Engineer: The target is a 4Fe-4S ferredoxin-type domain-containing protein: MPEETELTYPRVEVDFDLCKGCGLCIVTCPVKCLEISPELNKKSYHPARYKGTGCTGCGLCFYTCPEPGAITVFPKDYKPEE

The starting antibody Fv, numbered sequentially along each of its heavy (HC) and light (LC) chains, is: VH: QVQLQESGPGLVKPSETLSLTCTVSGGFDPKNPALWGWIRQPPGKGLEWIGSISYVGIAKYNPSLKSRVTISVDTSKNQFSLKMNSMTAADTAVYYCARIQIDFFAGGGPRVSNEFDYWGQGTLVTVSS VL: QSALTQPPSVSGAPGQRVAISCTGSSASIRGRSYFHWYQQLPRTAPKLLIYGNNKRPSGVPDRFSGSQSGTSASLVITGLQPEDEADYFCQSFERSSNYSVFGTGTKVTVL

Predicted starting complex, target first:
């Protein structure tokens, strides 16, 4: 059986290698659903990551992020490809 | 229903600083956050986005105006404000404040939109000696 | 500064169909942004008419519709009414520069 856990929506994802770890998304999130990853990416930054729960889909993290494409927000009614 | 009201002087002398305030009815809602924007319209002309701000105070600006514009928010007064330095006759316009909704749409992958869904009535600012 | 290009004016008789185009460069549309439309009646603030290319806010009649194809968007008014005489602006958002851009505006005249 696959070990995958079914994803919940809304959610936010951060591109591991595009993020430069500036932390703006973390401070702006009203529900504090983002954190700094302990891992280094290819550019030697600690990127932000989604804690896995709590996102409301509000988009403030997307608005504040200076790296184009680093943050993706998935809405409540998002349906993975079928 | 959100209502926005601009306030500030209608006449500004050349080279001086414009200062406008927008009062947001019911205040800022952290649980349903939006962005708050300033837009201007010279008489008989089109709309120009000046900048926007989040309720936590992170602002973005039109690059053509960025060097002389500051937007700020005061959550205790339910207000956000515009300052624009070095005003000239070309800056004569109706100034609007507006709420900006960030939407994400499903379909092939998430897509983003940024619409101005509520507007103040506007205030005319004339730059004249 | 960049703008989205619209025809300066269009006209139609009551009951007719008019269409307003909104065209940006491929760079300004290359992101995953949508087009929005605003109606501005004389001496009033703009009002959101269409968002997300084709969605109508509550209270907007279904004779207003929007669409996007490639780097262009279109607003269509069917069954044109005298009260539709106004200026219409498109708007889009450029993700890479965090820049909101409005169209040049179209005056709709009802004959």
């Amino acid at each position: 059986m696959p070990e995958e856990t079914e994803l919940t929506y809304p959610r936010v994802e951060v591109d591991f290698d595009l993020c430069k770890g500036c932390g703006l998304c973390i401070v702006t999130c009203p529900v504090k659903c983002l954190e700094i990853s302990p891992e280094l990416n290819k550019k030697s930054y600690h990127p932000a990551r989604y804690k896995g729960t709590g996102c409301t889909g509000c988009g403030l993290c997307f608005y504040t992020c200076p790296e184009p494409g680093a943050i993706t927000v998935f809405p409540k009614d998002y349906k993975p490809e079928e | 229903q959100v209502q926005l009201q601009e306030s500030g002087p209608g006449l500004v002398k050349p080279s001086e600083t414009l200062s406008l305030t927008c009062t947001v009815s019911g205040g800022f809602d952290p649980k349903n956050p939006a962005l708050w924007g300033w837009i201007r319209q010279p008489p008989g002309k089109g709309l120009e986005w000046i900048g926007s701000i989040s309720y936590v105070g992170i602002a973005k600006y039109n690059p053509s105006l960025k060097s002389r514009v500051t937007i700020s928010v005061d959550t205790s007064k339910n207000q956000f404000s515009l300052k624009m330095n070095s005003m000239t006759a070309a800056d004569t316009a109706v100034y609007y404040c507006a709420r900006i909704q960030i939407d994400f749409f499903a379909g092939g992958g998430p897509r983003v939109s940024n619409e101005f869904d509520y507007w103040g009535q506007g205030t005319l600012v004339t730059v004249s000696s | 500064q960049s703008a989205l290009t619209q025809p300066p004016s269009v006209s139609g008789a009551p009951g007719q169909r008019v269409a307003i185009s909104c065209t940006g460069s491929s760079a300004s549309i290359r992101g995953r942004s949508y087009f929005h439309w605003y109606q501005q009646l004389p001496r009033t603030a703009p009002k959101l008419l269409i968002y997300g290319n084709n969605k109508r806010p509550s209270g907007v009649p279904d004779r207003f519709s929007g669409s996007q194809s490639g780097t262009s968007a279109s607003l269509v008014i069917t069954g044109l009414q005298p009260e539709d005489e106004a200026d219409y602006f498109c708007q889009s958002f450029e993700r890479s520069s965090n820049y909101s851009v409005f169209g040049t505006g179209t005056k709709v005249t009802v004959l």

Analyst: All structures and binding effects here are predicted, not measured.

Engineer: The first variant has HC S to Y at position 54 and I to V at 58. Both original residues touch target Y63, and I58 also meets target T64. Does it gain or lose affinity?

Analyst: It loses much of its predicted affinity, and no reliable pose emerges. Tyrosine may crowd target Y63, though neither edit is isolated.

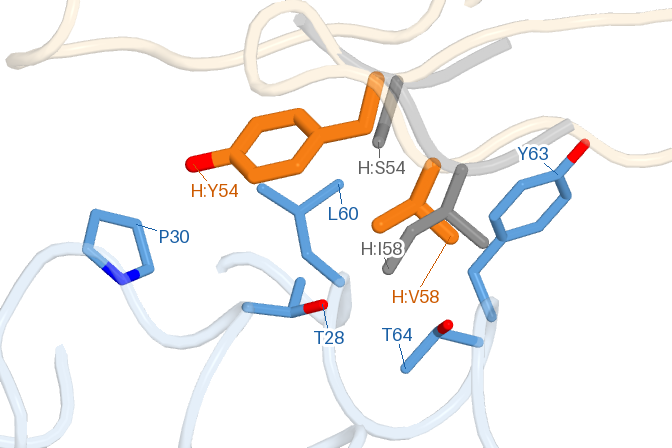
HC S to Y at 54 and I to V at 58 near target Y63 and T64, with old side chains gray, new ones orange and target residues blue. Only one of the repeated predictions is pictured each time, with dashes for its possible hydrogen bonds; the description keeps to bonds found in a majority of the models.

Engineer: Next come HC L to F at position 35, S to T at 52, I to V at 102 and F to Y at 104. L35 and S52 contact target Y63, I102 meets target G59, and F104 covers target G59, F62, V73 and P75. Is binding lost?

Analyst: Yes, predicted binding declines sharply, leaving no trustworthy contacts. One possibility is that the hydroxyl at HC 104 suits that nonpolar patch poorly.

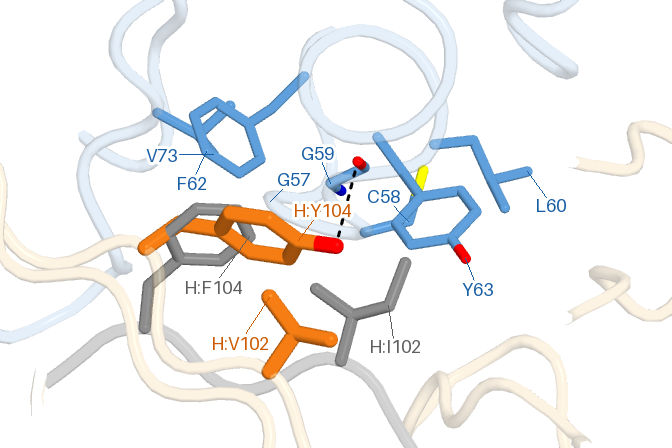
HC F to Y at 104 and I to V at 102 near target G59, F62 and V73.

Engineer: HC S54 touches target Y63, and HC P110 rests against target T72, F74 and Y78. Is binding better with S to Y at position 54 and P to I at 110?

Analyst: No, it is predicted to be far worse, with an uncertain pose. Suspicion falls on the recurring tyrosine.

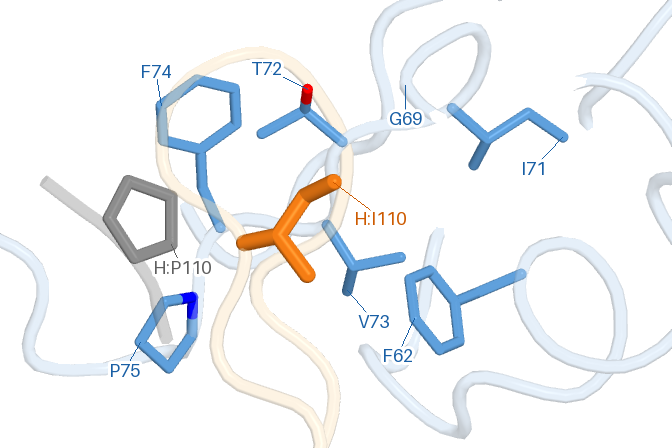
HC P to I at 110, overlaid on the earlier pose, near target T72 and F74.

Engineer: Suppose HC has S to M at position 52 and S to W at 54, replacing a backbone hydrogen bond partner and a packing partner of target Y63. Is it a poorer binder?

Analyst: Yes, a poorer one in the prediction. HC W54 reaches target C58, L60 and Y63, but the pose shifts, and HC 52 and 58 lose their hydrogen bonds to target Y63. The added bulk probably displaces the loop.

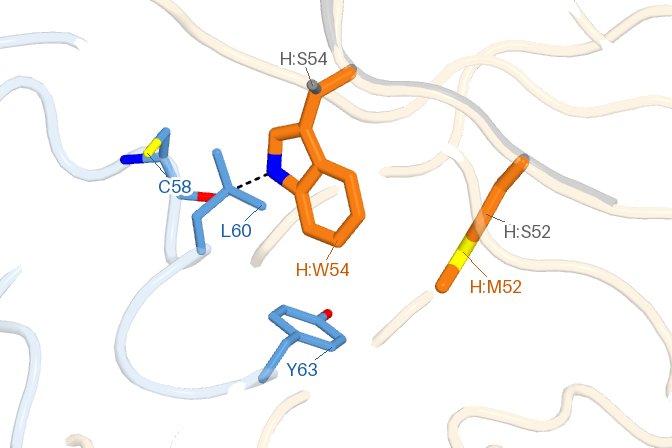
HC S to W at 54 and S to M at 52 near target C58, L60 and Y63, with the old binder overlaid on the new pose.

Engineer: What happens with HC K to N at position 60 and F to L at 104? K60 hydrogen bonds to target Y63, and F104 covers the patch around target F62.

Analyst: Predicted binding deteriorates greatly, without a dependable pose. Both smaller side chains may fall short of their partners.

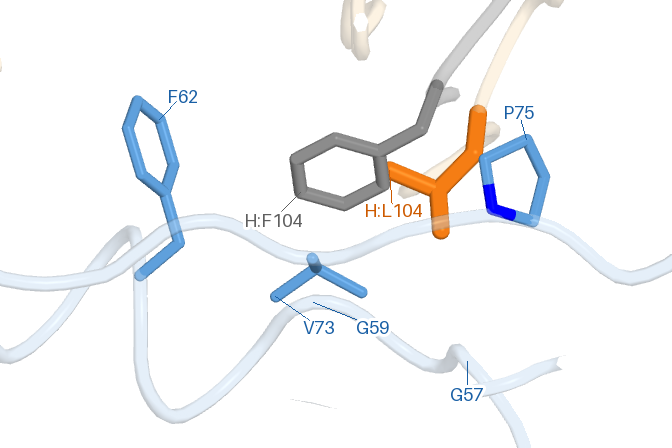
HC F to L at 104 near target F62, V73 and P75.

Engineer: Which way does affinity move with HC R to K at position 111 and LC R to S at 95? The former arginine has no lasting contact, while the latter grazes target F62 and G69.

Analyst: Upward in the prediction, making this the baseline. LC S95 still grazes target F62, and HC I102 gains target L60, while HC I58 leaves target T64 and LC F93 leaves target F62. These contacts don't clearly explain the gain.

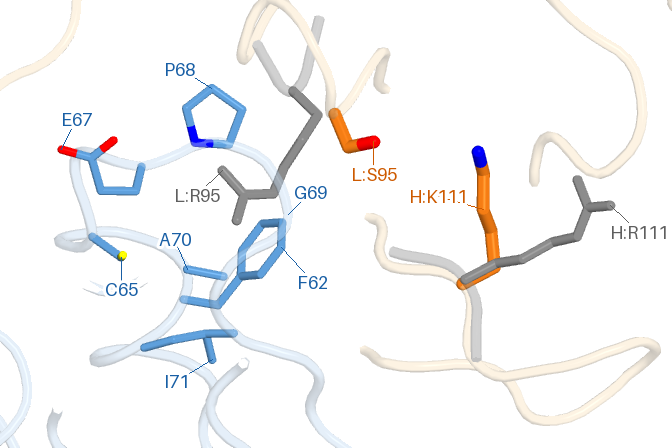
LC R to S at 95 and HC R to K at 111 near target F62 and G69.

Engineer: Does affinity rise or fall with HC L to W at position 35 and LC S to E at 95? L35 lies against target Y63, and S95 brushes target F62.

Analyst: Predicted affinity falls steeply, and the pose is unresolved. Tryptophan may be too large there, or glutamate's charge unwelcome.

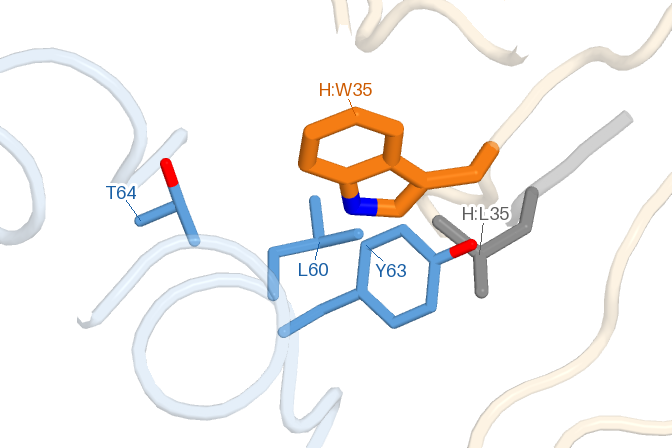
HC L to W at 35 near target L60, Y63 and T64.

Engineer: Is binding lost with HC P to I at position 110 and N to M at 114? P110 now touches target F74 and Y78, while N114 has no stable partner.

Analyst: No, predicted binding is gained, and both edits join the baseline. HC I110 adds target T72, and HC M114 skims target Y63. Extra nonpolar contact from either may help, which suggests that HC Y54 drove the earlier loss involving I110.

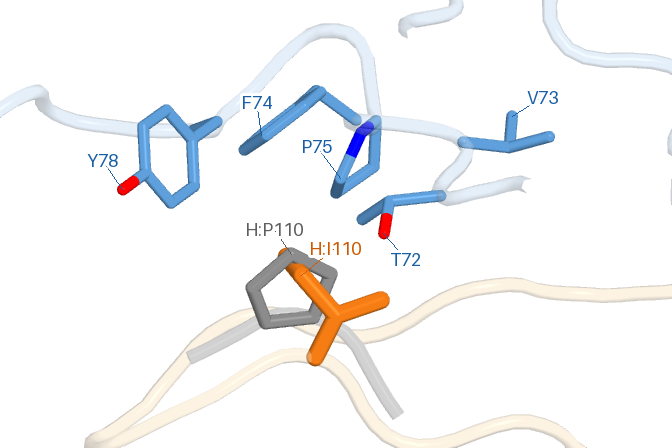
HC P to I at 110 near target T72, F74 and Y78.

Engineer: Is binding better with HC I to V at position 58 and LC S to N at 100? I58 holds target Y63 by packing and a backbone hydrogen bond, while S100 makes no consistent contact.

Analyst: No, it is predicted to be about the same, so the baseline stays. HC V58 keeps both interactions and adds target T64, while HC I110 loses target T72. Valine seems sufficient, as the hydrogen bond uses the backbone.

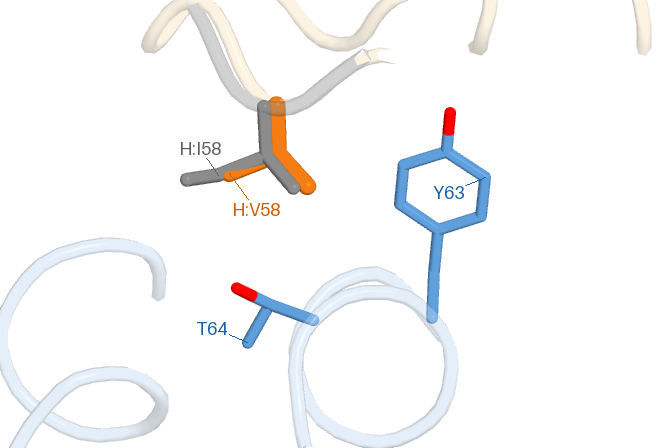
HC I to V at 58 near target Y63 and T64.

Engineer: Suppose HC carries I to W at position 102, F to W at 104, F to L at 105 and A to F at 106. The originals touch target G59, the F62 patch, P75 (lightly) and Y78, respectively. Does it become a poorer binder?

Analyst: Yes, a far poorer one is predicted, with no credible pose. Three enlarged side chains probably overfill the space against the target.

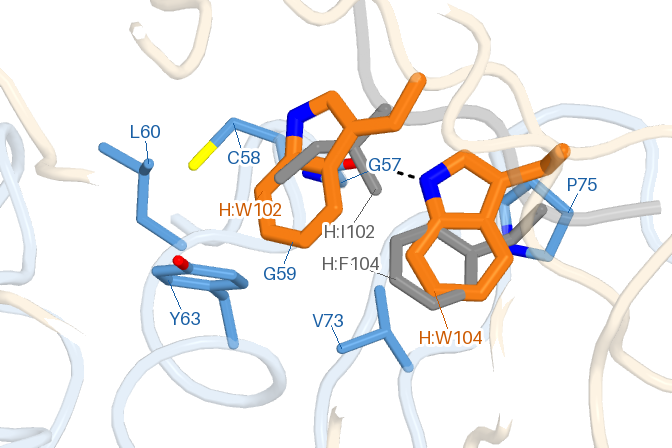
HC F to W at 104 and I to W at 102 near target G59, V73 and P75.

Engineer: What happens with HC I to V at position 58 and V to P at 112, plus LC R to G at 30 and Y to I at 34? HC I58 contacts target Y63, HC V112 contacts target F62, and neither LC residue engages steadily.

Analyst: Modelled binding improves, and all four enter the baseline. Both HC positions keep their contacts, and LC F93 regains target F62. Proline may steady the loop, but no single edit can take the credit.

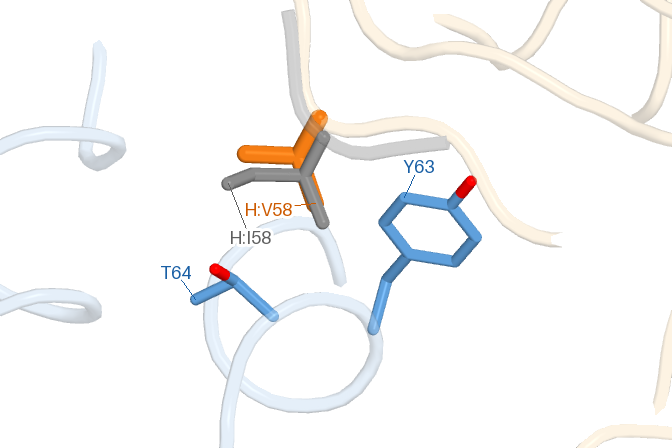
HC I to V at 58 beside target Y63 and T64.

Engineer: Where does affinity go with HC I to F at position 102 and P to L at 112? I102 sits against target G59 and L60, and P112 against target F62.

Analyst: Far downward in the prediction. HC F102 trades target L60 for Y63, and HC L112 keeps target F62. Some contacts form elsewhere, but HC I110 loses target T72 and LC F93 loses target F62. The larger residues may disturb the fit.

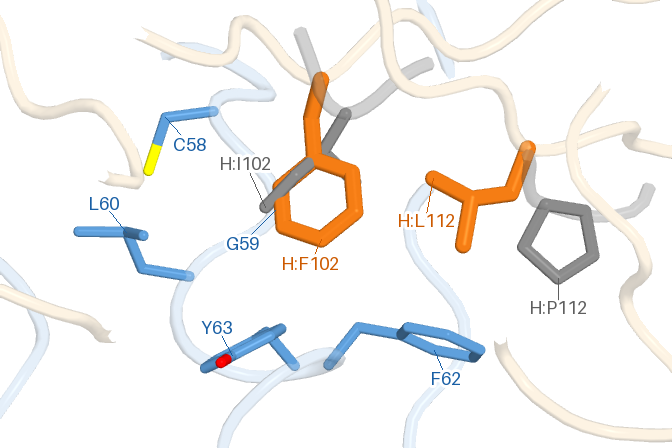
HC I to F at 102 and P to L at 112 near target G59, L60, F62 and Y63.

Engineer: Take HC S to F at position 54, K to H at 60 and D to G at 103, with LC S to L at 100. Only S54 and K60 have steady contacts, both with target Y63. Is affinity gained or lost?

Analyst: Much predicted affinity is lost. HC F54 reaches target T28, L60 and Y63, but HC Y55 loses target L60. HC H60 also lacks lysine's hydrogen bond to the backbone of target Y63. Either loss could outweigh the added packing.

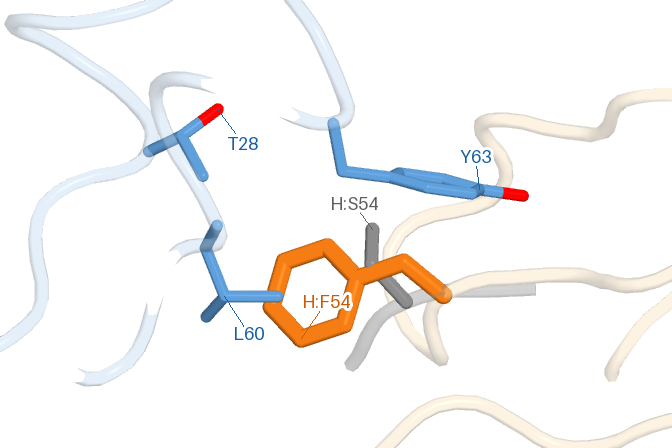
HC S to F at 54 near target T28, L60 and Y63.

Engineer: Is binding lost with HC I to T at position 53 and I to R at 102? I53 only brushes target Y63, while I102 meets target G59 and L60.

Analyst: Yes, computed binding declines severely, with no settled pose. A long, charged arginine probably suits that nonpolar spot badly, though threonine may contribute.

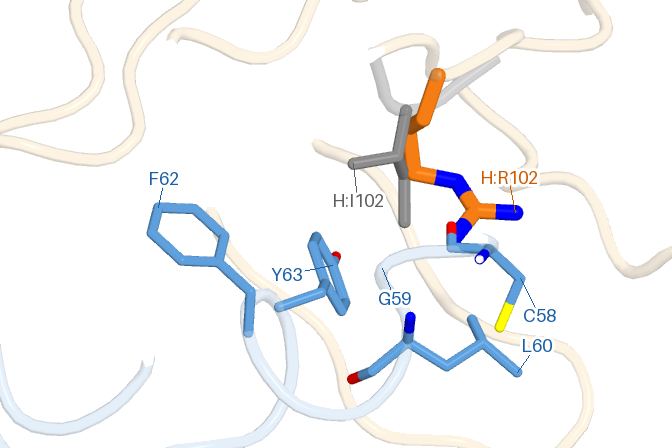
HC I to R at 102 near target G59 and L60.

Engineer: Is binding better with HC L to F at position 35, V to N at 56, V to I at 58 and I to R at 102? L35 and V58 contact target Y63, V56 grazes target T28, and I102 meets target G59 and L60.

Analyst: No, it is predicted to be far worse, and the binder cannot be placed reliably. Earlier baselines tolerate HC I58, so the other edits are likelier causes.

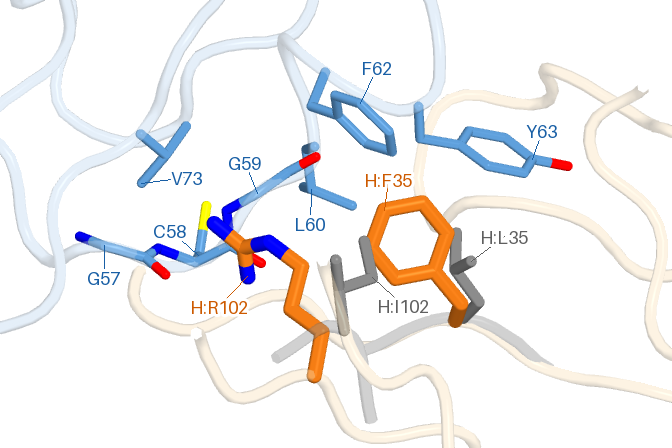
HC I to R at 102 and L to F at 35, overlaid on the earlier pose, near target G59, L60 and Y63.

Engineer: Which design is best overall?

Analyst: The one carrying HC V58, I110, K111, P112 and M114 with LC G30, I34 and S95. It has a confidently modelled interface and is predicted to bind far better than the start: VH: QVQLQESGPGLVKPSETLSLTCTVSGGFDPKNPALWGWIRQPPGKGLEWIGSISYVGVAKYNPSLKSRVTISVDTSKNQFSLKMNSMTAADTAVYYCARIQIDFFAGGGIKPSMEFDYWGQGTLVTVSS VL: QSALTQPPSVSGAPGQRVAISCTGSSASIGGRSIFHWYQQLPRTAPKLLIYGNNKRPSGVPDRFSGSQSGTSASLVITGLQPEDEADYFCQSFESSSNYSVFGTGTKVTVL

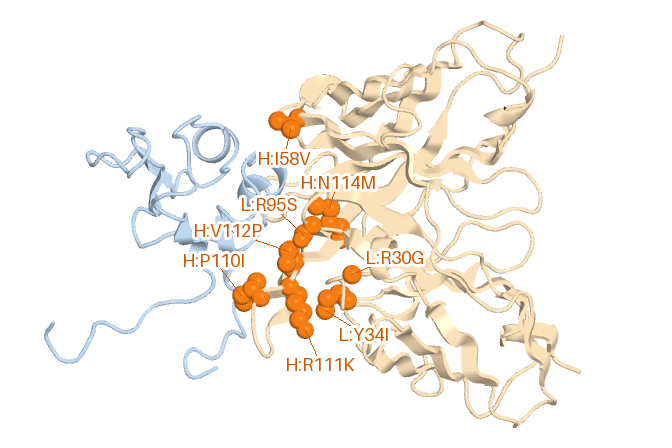
The final complex, with the target pale blue, the binder pale orange and side chains that differ from the start as orange spheres.

Engineer: What does this target want from a binder?

Analyst: The predictions favor surrounding target Y63 with backbone hydrogen bonds from HC 52, 58 and 60. They favor small serines at HC 52 and 54, leucine at 35, valine or isoleucine at 58, and lysine at 60.

They also favor closely sized nonpolar side chains: HC I102 on target G59 and L60, HC F104 on target F62, V73 and P75, HC I110 on target T72, F74 and Y78, and HC P112 with LC F93 on target F62.

Because the edits come in groups, each preference is an inference. Still, the predictions consistently disfavor variants that put aromatics at HC 35 or 54, or replace HC S52, K60, I102 or F104.